Substitutions in a minibinder against a phage helix-turn-helix domain protein

The target is a helix-turn-helix domain protein from unclassified Caudoviricetes.

Target sequence: MRFKLESIRSSWKMAKAISEPKPHHNKNPGKEDVLSALKSAPYGITIRDLMKKTGFVKGKVYRCINELVDHGVVIQKKRVGTSLFYFYIE

Starting binder sequence: LEEKINELISLIQKYGSLVSIIISGEASENTFIEAIKTFDRLSVLFEEIEREAKGNKKILDRAVILDSIWDYYNGELYDYMRMVASQ

Co-folded model of the target and the binder:
């Protein structure tokens, strides 16, 4: 089981690197914009609204969220009807 | 345009299958590669459909439903990734 999880994590990093067309993945200048948008919406925000607020495409928004979580930012997900809301938790 | 909508439906079904494999813990490296490729194709296809619909409400309403399904799967993947990261 432990080898399987480490393999999955390694595979995800490799697949993420292949899908990114630029070498800027070591520095993601957009994650602070996404964090700011999350903080400005204390009752939660959808991916579509994050896209509108940041001007980022959906994939970049998700990559930014994943990087924030990887660096210890707590972001909770809640489904309301057919929509998913993401919450910054202090 | 109908052909693109049918492709969109097929790709969302494919994406859901890939996410299911990932969250079950049975994913290979190729599973992740295919999920990312499918995600990227979905992004392009949604943009094309929204542009070609030219405000047609029937088409756009279908696209909204499919977008919600896509983000449902992305939410399931998000939960899985948080769980893996916490271990």
């Amino acid at each position: 089981m432990r080898f399987k999880l480490e393999s999955i994590r390694s595979s995800w990093k490799m697949a993420k690197a292949i899908s990114e067309p630029k070498p800027h993945h070591n520095k993601n200048p957009g994650k602070e914009d996404v964090l700011s948008a999350l903080k400005s919406a204390p009752y939660g925000i959808t991916i579509r609204d994050l896209m509108k607020k940041t001007g980022f495409v959906k994939g970049k928004v998700y990559r930014c969220i994943n990087e924030l979580v990887d660096h210890g930012v707590v972001i909770q997900k809640k489904r309301v009807g057919t929509s998913l809301f993401y919450f910054y938790i202090e | 345009l109908e052909e693109k909508i049918n492709e969109l439906i097929s790709l969302i079904q494919k994406y859901g299958s890939l996410v299911s494999i990932i969250i079950s813990g049975e994913a290979s490296e190729n599973t992740f590669i295919e999920a990312i490729k499918t995600f990227d194709r979905l992004s392009v296809l949604f943009e094309e459909i929204e542009r070609e619909a030219k405000g047609n409400k029937k088409i756009l309403d279908r696209a909204v439903i499919l977008d919600s399904i896509w983000d449902y799967y992305n939410g399931e993947l998000y939960d899985y990734m948080r769980m893996v990261a916490s271990q």

Every structure and binding outcome here is a computational prediction, and nothing has been measured.

The first variant changes Y to L at position 72, in the binder's third helix. Predicted affinity is far higher, and this variant becomes the incumbent. The starting design has no reliable placement on the target, whereas L72 now rests against target R79 and T82. Leucine may fit against the nonpolar parts of these side chains where the larger tyrosine does not.

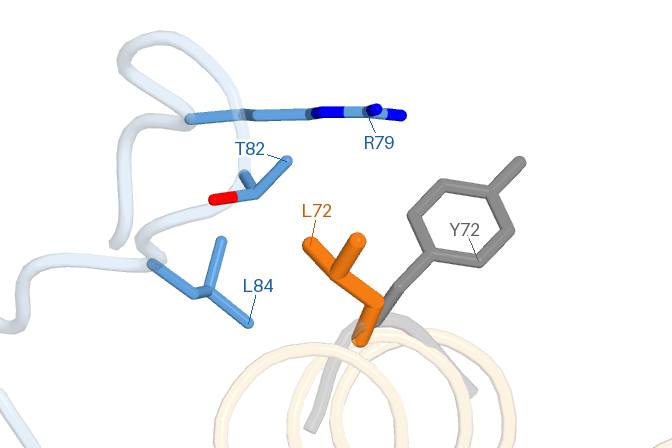
Y to L at position 72 near target R79, T82 and L84, with the old side chain gray, the new one orange and target residues blue. Throughout, dashed lines are the polar contacts of just the one model drawn; the description keeps to bonds found in a majority of the models.

Changing D to N at position 67, also in the third helix, gives a variant expected to be a far weaker binder. D67 forms salt bridges with target R48 and K58, and with N67 the binder cannot be placed with confidence. Asparagine keeps roughly the same shape but is neutral, so the negative charge is probably what matters.

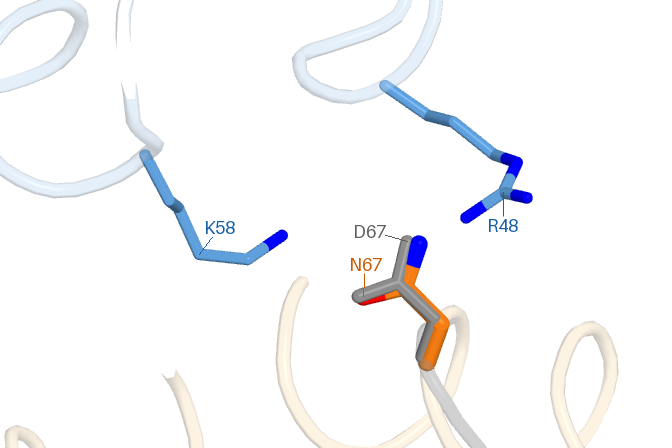
D to N at position 67, overlaid on the earlier pose, with target R48 and K58.

With V to H at position 64, a turn earlier in that helix, the binder is predicted to bind more tightly. V64 only grazes target R48, while H64 lies against it. A flat imidazole ring plausibly offers the arginine more surface than a short, branched valine. H64 joins L72 in the incumbent.

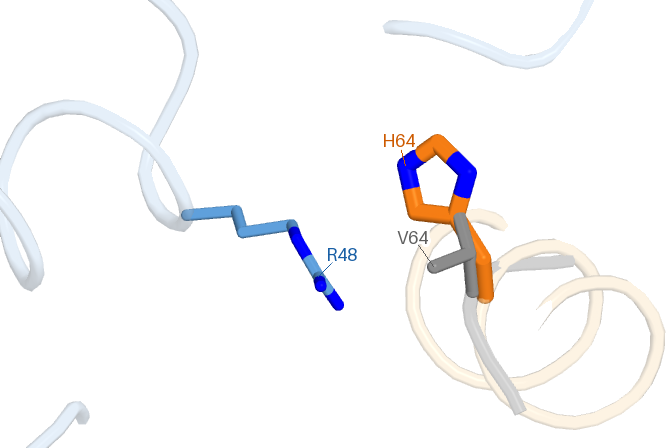
V to H at position 64, with target R48.

The substitution S to D at position 43, in the second helix, ranks worse. S43 has no lasting target contact, and D43 only brushes target V57. Elsewhere, binder L72, N74 and Y78 gain contacts with target L84, Y62 and V69, respectively, but binder R82 loses its hydrogen bond to target N66 and its salt bridge to D70. Those polar losses may outweigh the gains.

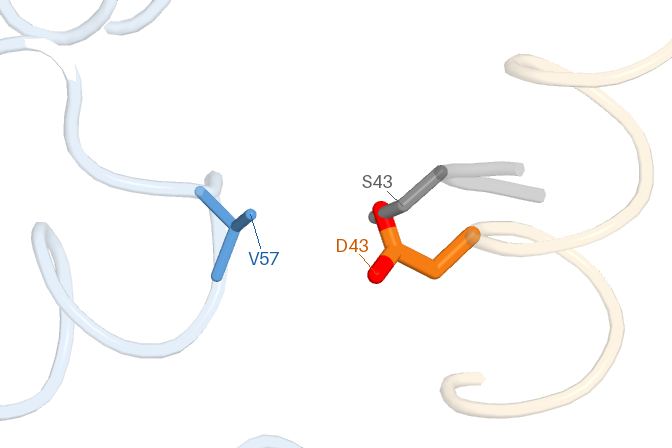
S to D at position 43, with target V57.

Next is I to K at position 23, in the first helix, and predicted affinity is much lower. Neither side chain touches the target consistently, though binder E50 loses a salt bridge to target R48. The contacts leave the size of the drop unexplained. Replacing a hydrophobic residue with a charged one might disturb the binder's own packing.

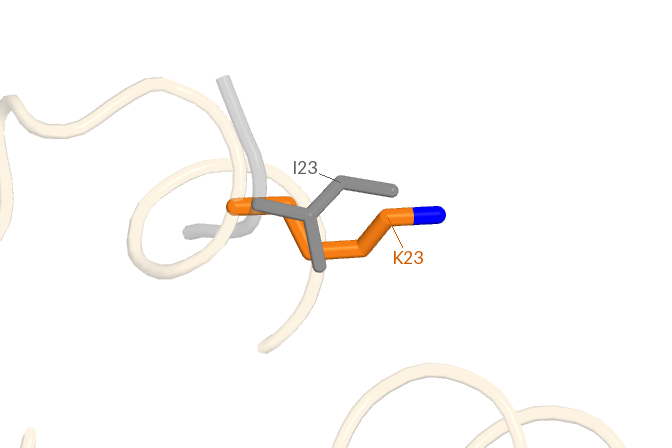
I to K at position 23, with no target residue close enough to draw.

A variant with S to A at position 68, in the third helix, is inferior by the score. S68 sits against target T82, which A68 scarcely reaches. The salt bridge from binder D67 to target R48 also goes, as does the hydrogen bond from binder R82 to target N66. A small polar group here may help seat the helix.

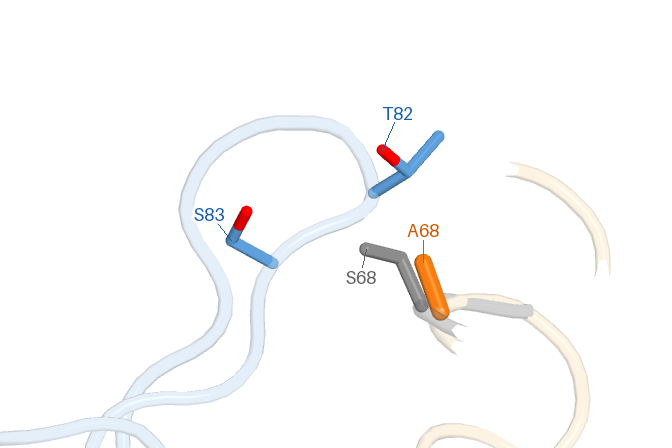
S to A at position 68, with target T82 and S83.

Substituting G to E at position 75, in the third helix, yields a binder predicted to bind far more weakly. G75 lightly touches target K77, L84 and Y86. E75 presses against all of them, adding a salt bridge to K77 and a hydrogen bond to Y86, and binder Y78 gains contact with target Y62. However, binder R82 loses its salt bridge to target D70 and ends up near the like-charged K77. Glycine may leave room for a close approach that a long side chain disrupts, even while making attractive contacts of its own.

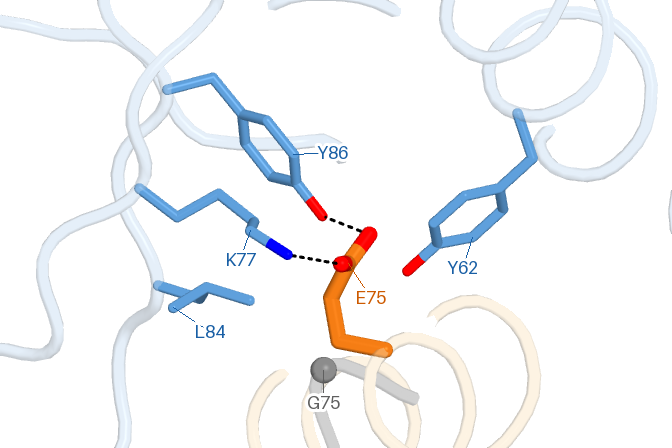
G to E at position 75, with target Y62, K77, L84 and Y86.

The next variant combines D to H at position 67 with G to Q at position 75. It ranks far worse, and no dependable complex is predicted. It removes the carboxylate that pairs with target R48 and K58 and adds bulk beside target K77, L84 and Y86. Either could be responsible, and both echo the earlier single substitutions at these positions.

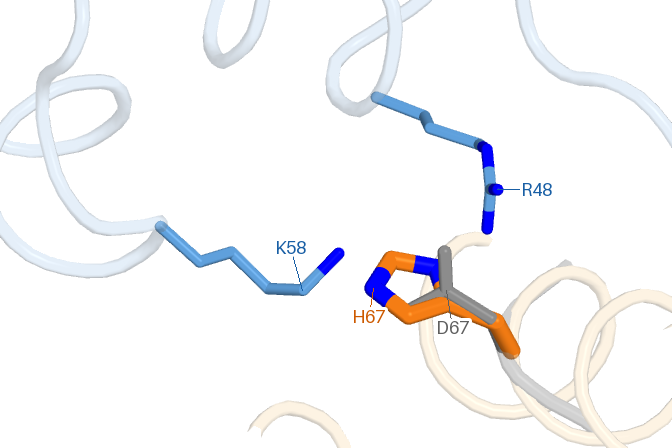
D to H at position 67, overlaid on the earlier pose, with target R48 and K58.

For F to L at position 32, in the second helix, predicted affinity is lower. F32 leans on target W12, while L32 keeps no consistent target contact, and binder R82 loses its hydrogen bond to target N66. Leucine is still hydrophobic, but it seems to lack the reach and broad face of the aromatic ring.

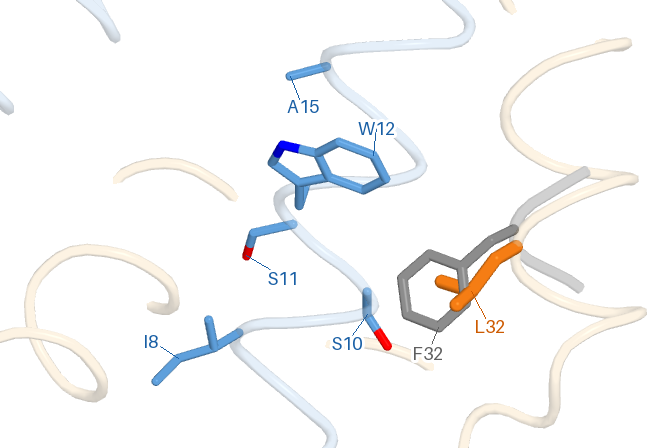
F to L at position 32, with target I8, S10, S11, W12 and A15.

Changing H to Q at position 64 is expected to make a weaker binder. The histidine's packing against target R48 dwindles to a slight touch, much as with valine. Binder I36 and V84 gain contacts with target I18 and W12, respectively, while the hydrogen bond from binder R82 to target N66 disappears. A flexible amide appears to be a poor replacement for the ring.

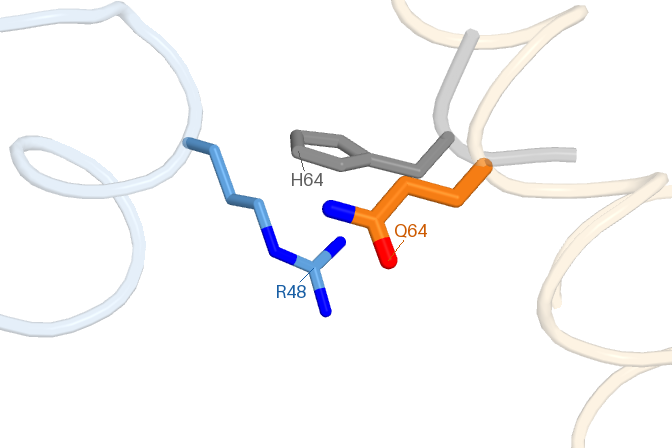
H to Q at position 64, with target R48.

Two third-helix substitutions come together, L to K at position 72 and R to F at position 82. The variant is far inferior by the score and has no trustworthy placement. K72 would bring a positive charge to where leucine meets target R79 and T82. F82 cannot reproduce the arginine's hydrogen bond to target N66 or its salt bridge to D70, although it might still cover V69. Their effects cannot be separated.

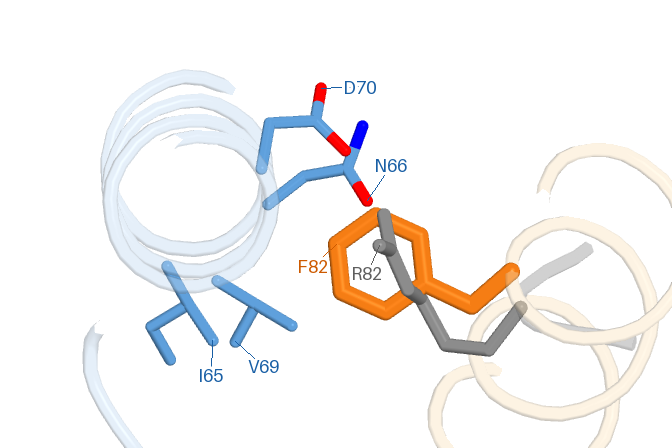
R to F at position 82, overlaid on the earlier pose, with target I65, N66, V69 and D70.

A variant with only R to K at position 82 is predicted to bind more weakly. R82 engages target N66, V69 and D70, whereas K82 hydrogen bonds to the backbone of target I75. The binder shifts, and its Y78 picks up contacts with target V69, Y86 and the I75 backbone. Positive charge alone seems insufficient, perhaps because arginine's branched guanidinium can hold N66 and D70 at once.

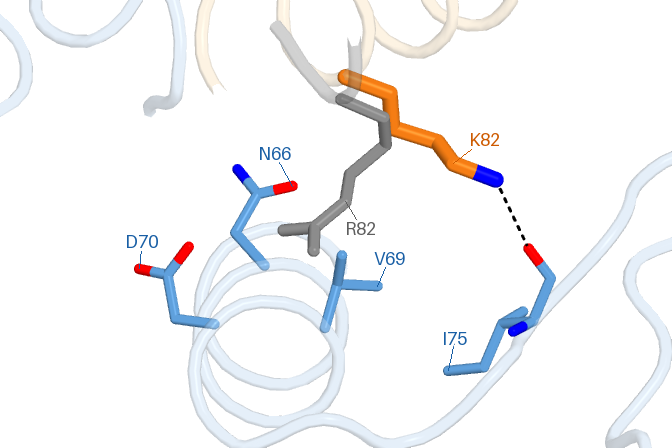
R to K at position 82, with target N66, V69, D70 and I75.

With Y to L at position 78, in the third helix, predicted affinity is far lower. Y78 packs against target I65, and the L78 variant finds no confident position on the target. This site probably needs the tyrosine's long aromatic side chain, although a role for its hydroxyl cannot be excluded.

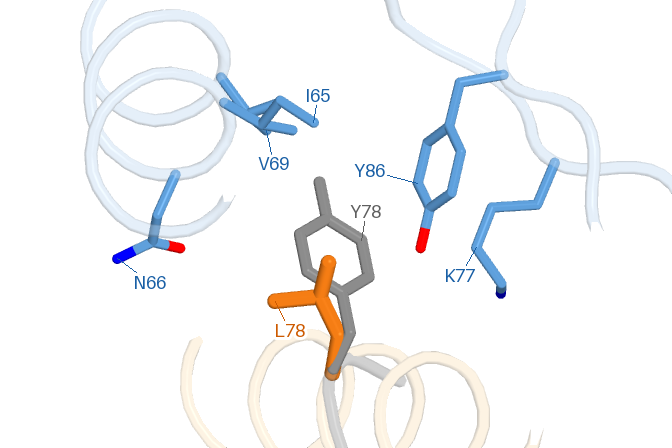
Y to L at position 78, overlaid on the earlier pose, with target I65, N66, V69, K77 and Y86.

The pair G to L at position 25, in a loop, and S to D at position 68 is superior by the score. Position 25 has no regular target contact before or after. D68 keeps the serine's contact with target T82 and adds a salt bridge to R48 and a hydrogen bond to S83, while binder E50 gives up its salt bridge to R48. The contacts point to D68, but no variant isolates it, and L25 could act through the fold. Both substitutions enter the incumbent.

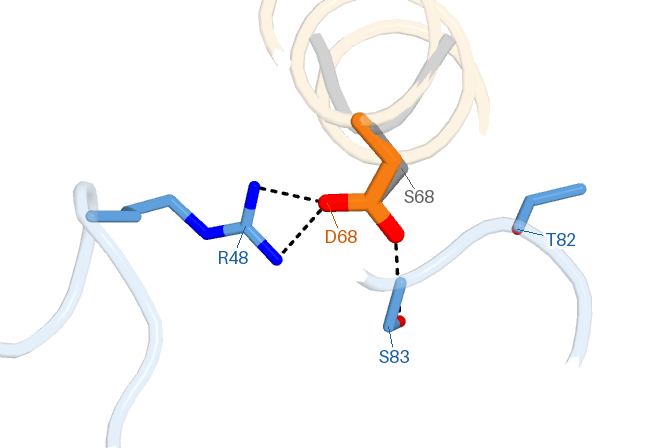
S to D at position 68, with target R48, T82 and S83.

In the second helix, I to F at position 36 together with F to V at position 46 leaves predicted affinity about the same. I36 contacts target A17, and F36 contacts A15 and I18 instead. Position 46 has no persistent target contact with either residue. One hydrophobic contact may simply replace another, or the two substitutions may offset each other. The incumbent stays.

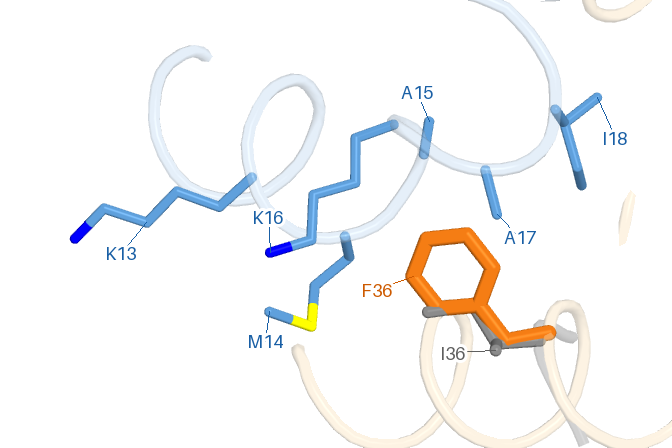
I to F at position 36, with target K13, M14, A15, K16, A17 and I18.

Pairing I to F at position 36 with A to E at position 85, near the end of the third helix, ranks worse. F36 now meets target W12, A15, K16 and S19 in place of A17. E85 hydrogen bonds to target W12, which alanine hardly touched. Binder F32 and I33 gain contacts with target I8 and A15, respectively, but binder Y78 trades target I65 and K77 for Y62. That displacement may be the cost, though it cannot be assigned to either substitution.

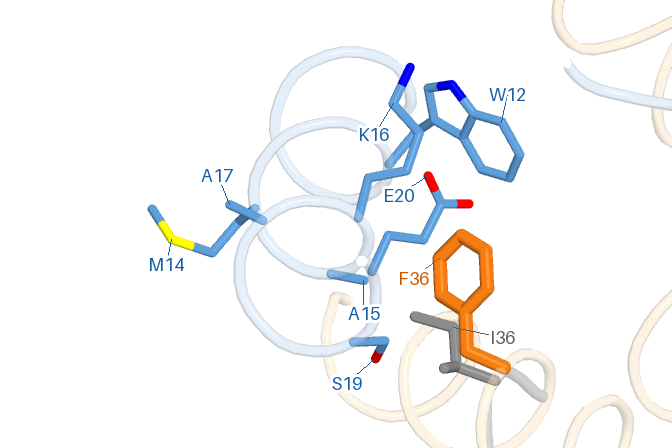
I to F at position 36, with target W12, M14, A15, K16, A17, S19 and E20.

The variant with F to H at position 39, in the second helix, is expected to be a much weaker binder. F39 lies against target K58 and G59, and H39 makes only glancing contact with them. The lysine's aliphatic stem and the exposed surface at the glycine likely suit a nonpolar ring better than a smaller, polar one.

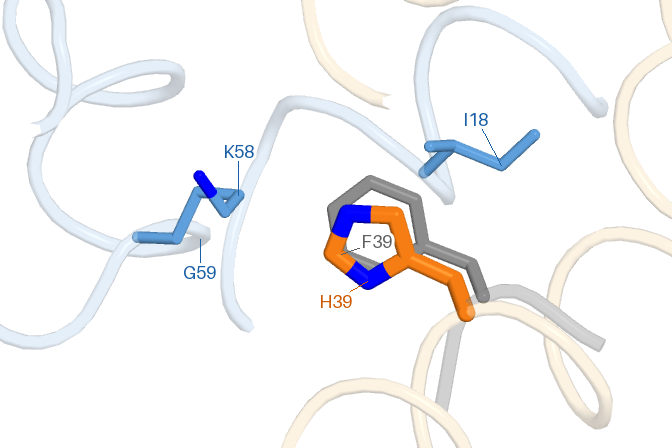
F to H at position 39, with target I18, K58 and G59.

After D to E at position 79, in the third helix, predicted affinity is far lower. Both acids form a salt bridge with target K77, and E79 also packs against it, so the contacts do not explain the result. The extra methylene may make the pairing less favorable in geometry or flexibility.

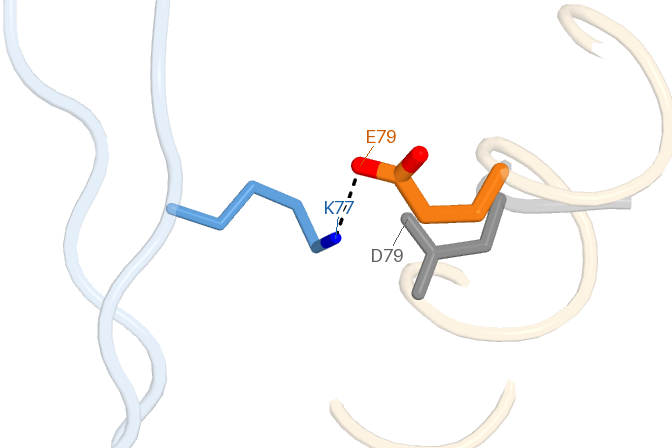
D to E at position 79, with target K77.

The substitution H to W at position 64 gives a variant predicted to bind more weakly. Both rings pack against target R48, but binder D71 loses its packing against target K58. Taken with valine and glutamine, this suggests that the site prefers a compact ring, with the larger indole perhaps nudging the helix aside.

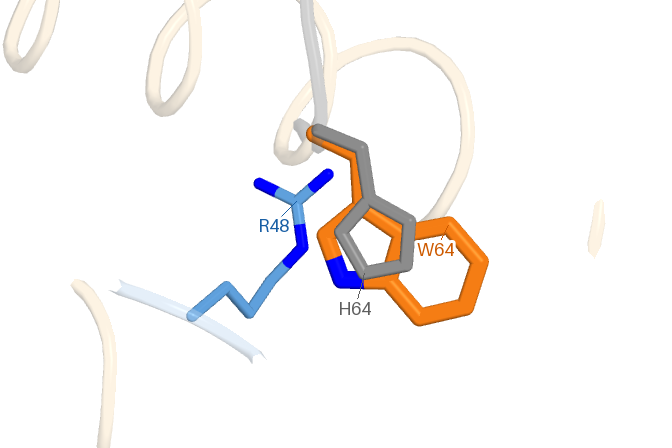
H to W at position 64, with target R48.

The best design overall carries G to L at position 25, V to H at 64, S to D at 68 and Y to L at 72. It ranks far better than the start, and its interface is predicted with confidence.

Final binder sequence: LEEKINELISLIQKYGSLVSIIISLEASENTFIEAIKTFDRLSVLFEEIEREAKGNKKILDRAHILDDIWDLYNGELYDYMRMVASQ

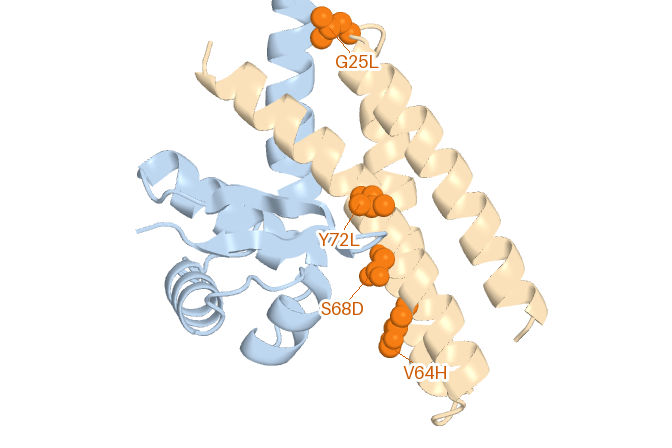
The final complex, with the target pale blue, the binder pale orange and side chains that differ from the start as orange spheres.

The predictions favor a binder whose third helix presents short acids to the target's basic residues: D67 to R48 and K58, D68 to R48, D71 to K58, and D79 to K77. Variants support the charge at 67 and the short side chain at 79 most directly. D68 was tested only alongside L25, and D71 was never varied. In the same helix, the predictions favor histidine at 64 against target R48, leucine at 72 against R79 and T82, glycine at 75, tyrosine at 78 against I65, N66 and K77, and arginine at 82 across N66, V69 and D70.

From the second helix, they favor phenylalanine at 39 over target K58 and G59 and at 32, which finally rests on target S11 and M14, with a hydrophobic residue at 36 near A17. Binder W70, N74, Y80 and M81 also contact the target but remain untested.

The predictions argue against neutralizing position 67, enlarging 64, 75 or 79, replacing the aromatics at 32, 39 and 78 with smaller residues, swapping R82 for lysine, or adding charge at 23 or 43. New contacts offer no assurance of higher predicted affinity, particularly when they come at the expense of those made by binder Y78 and R82.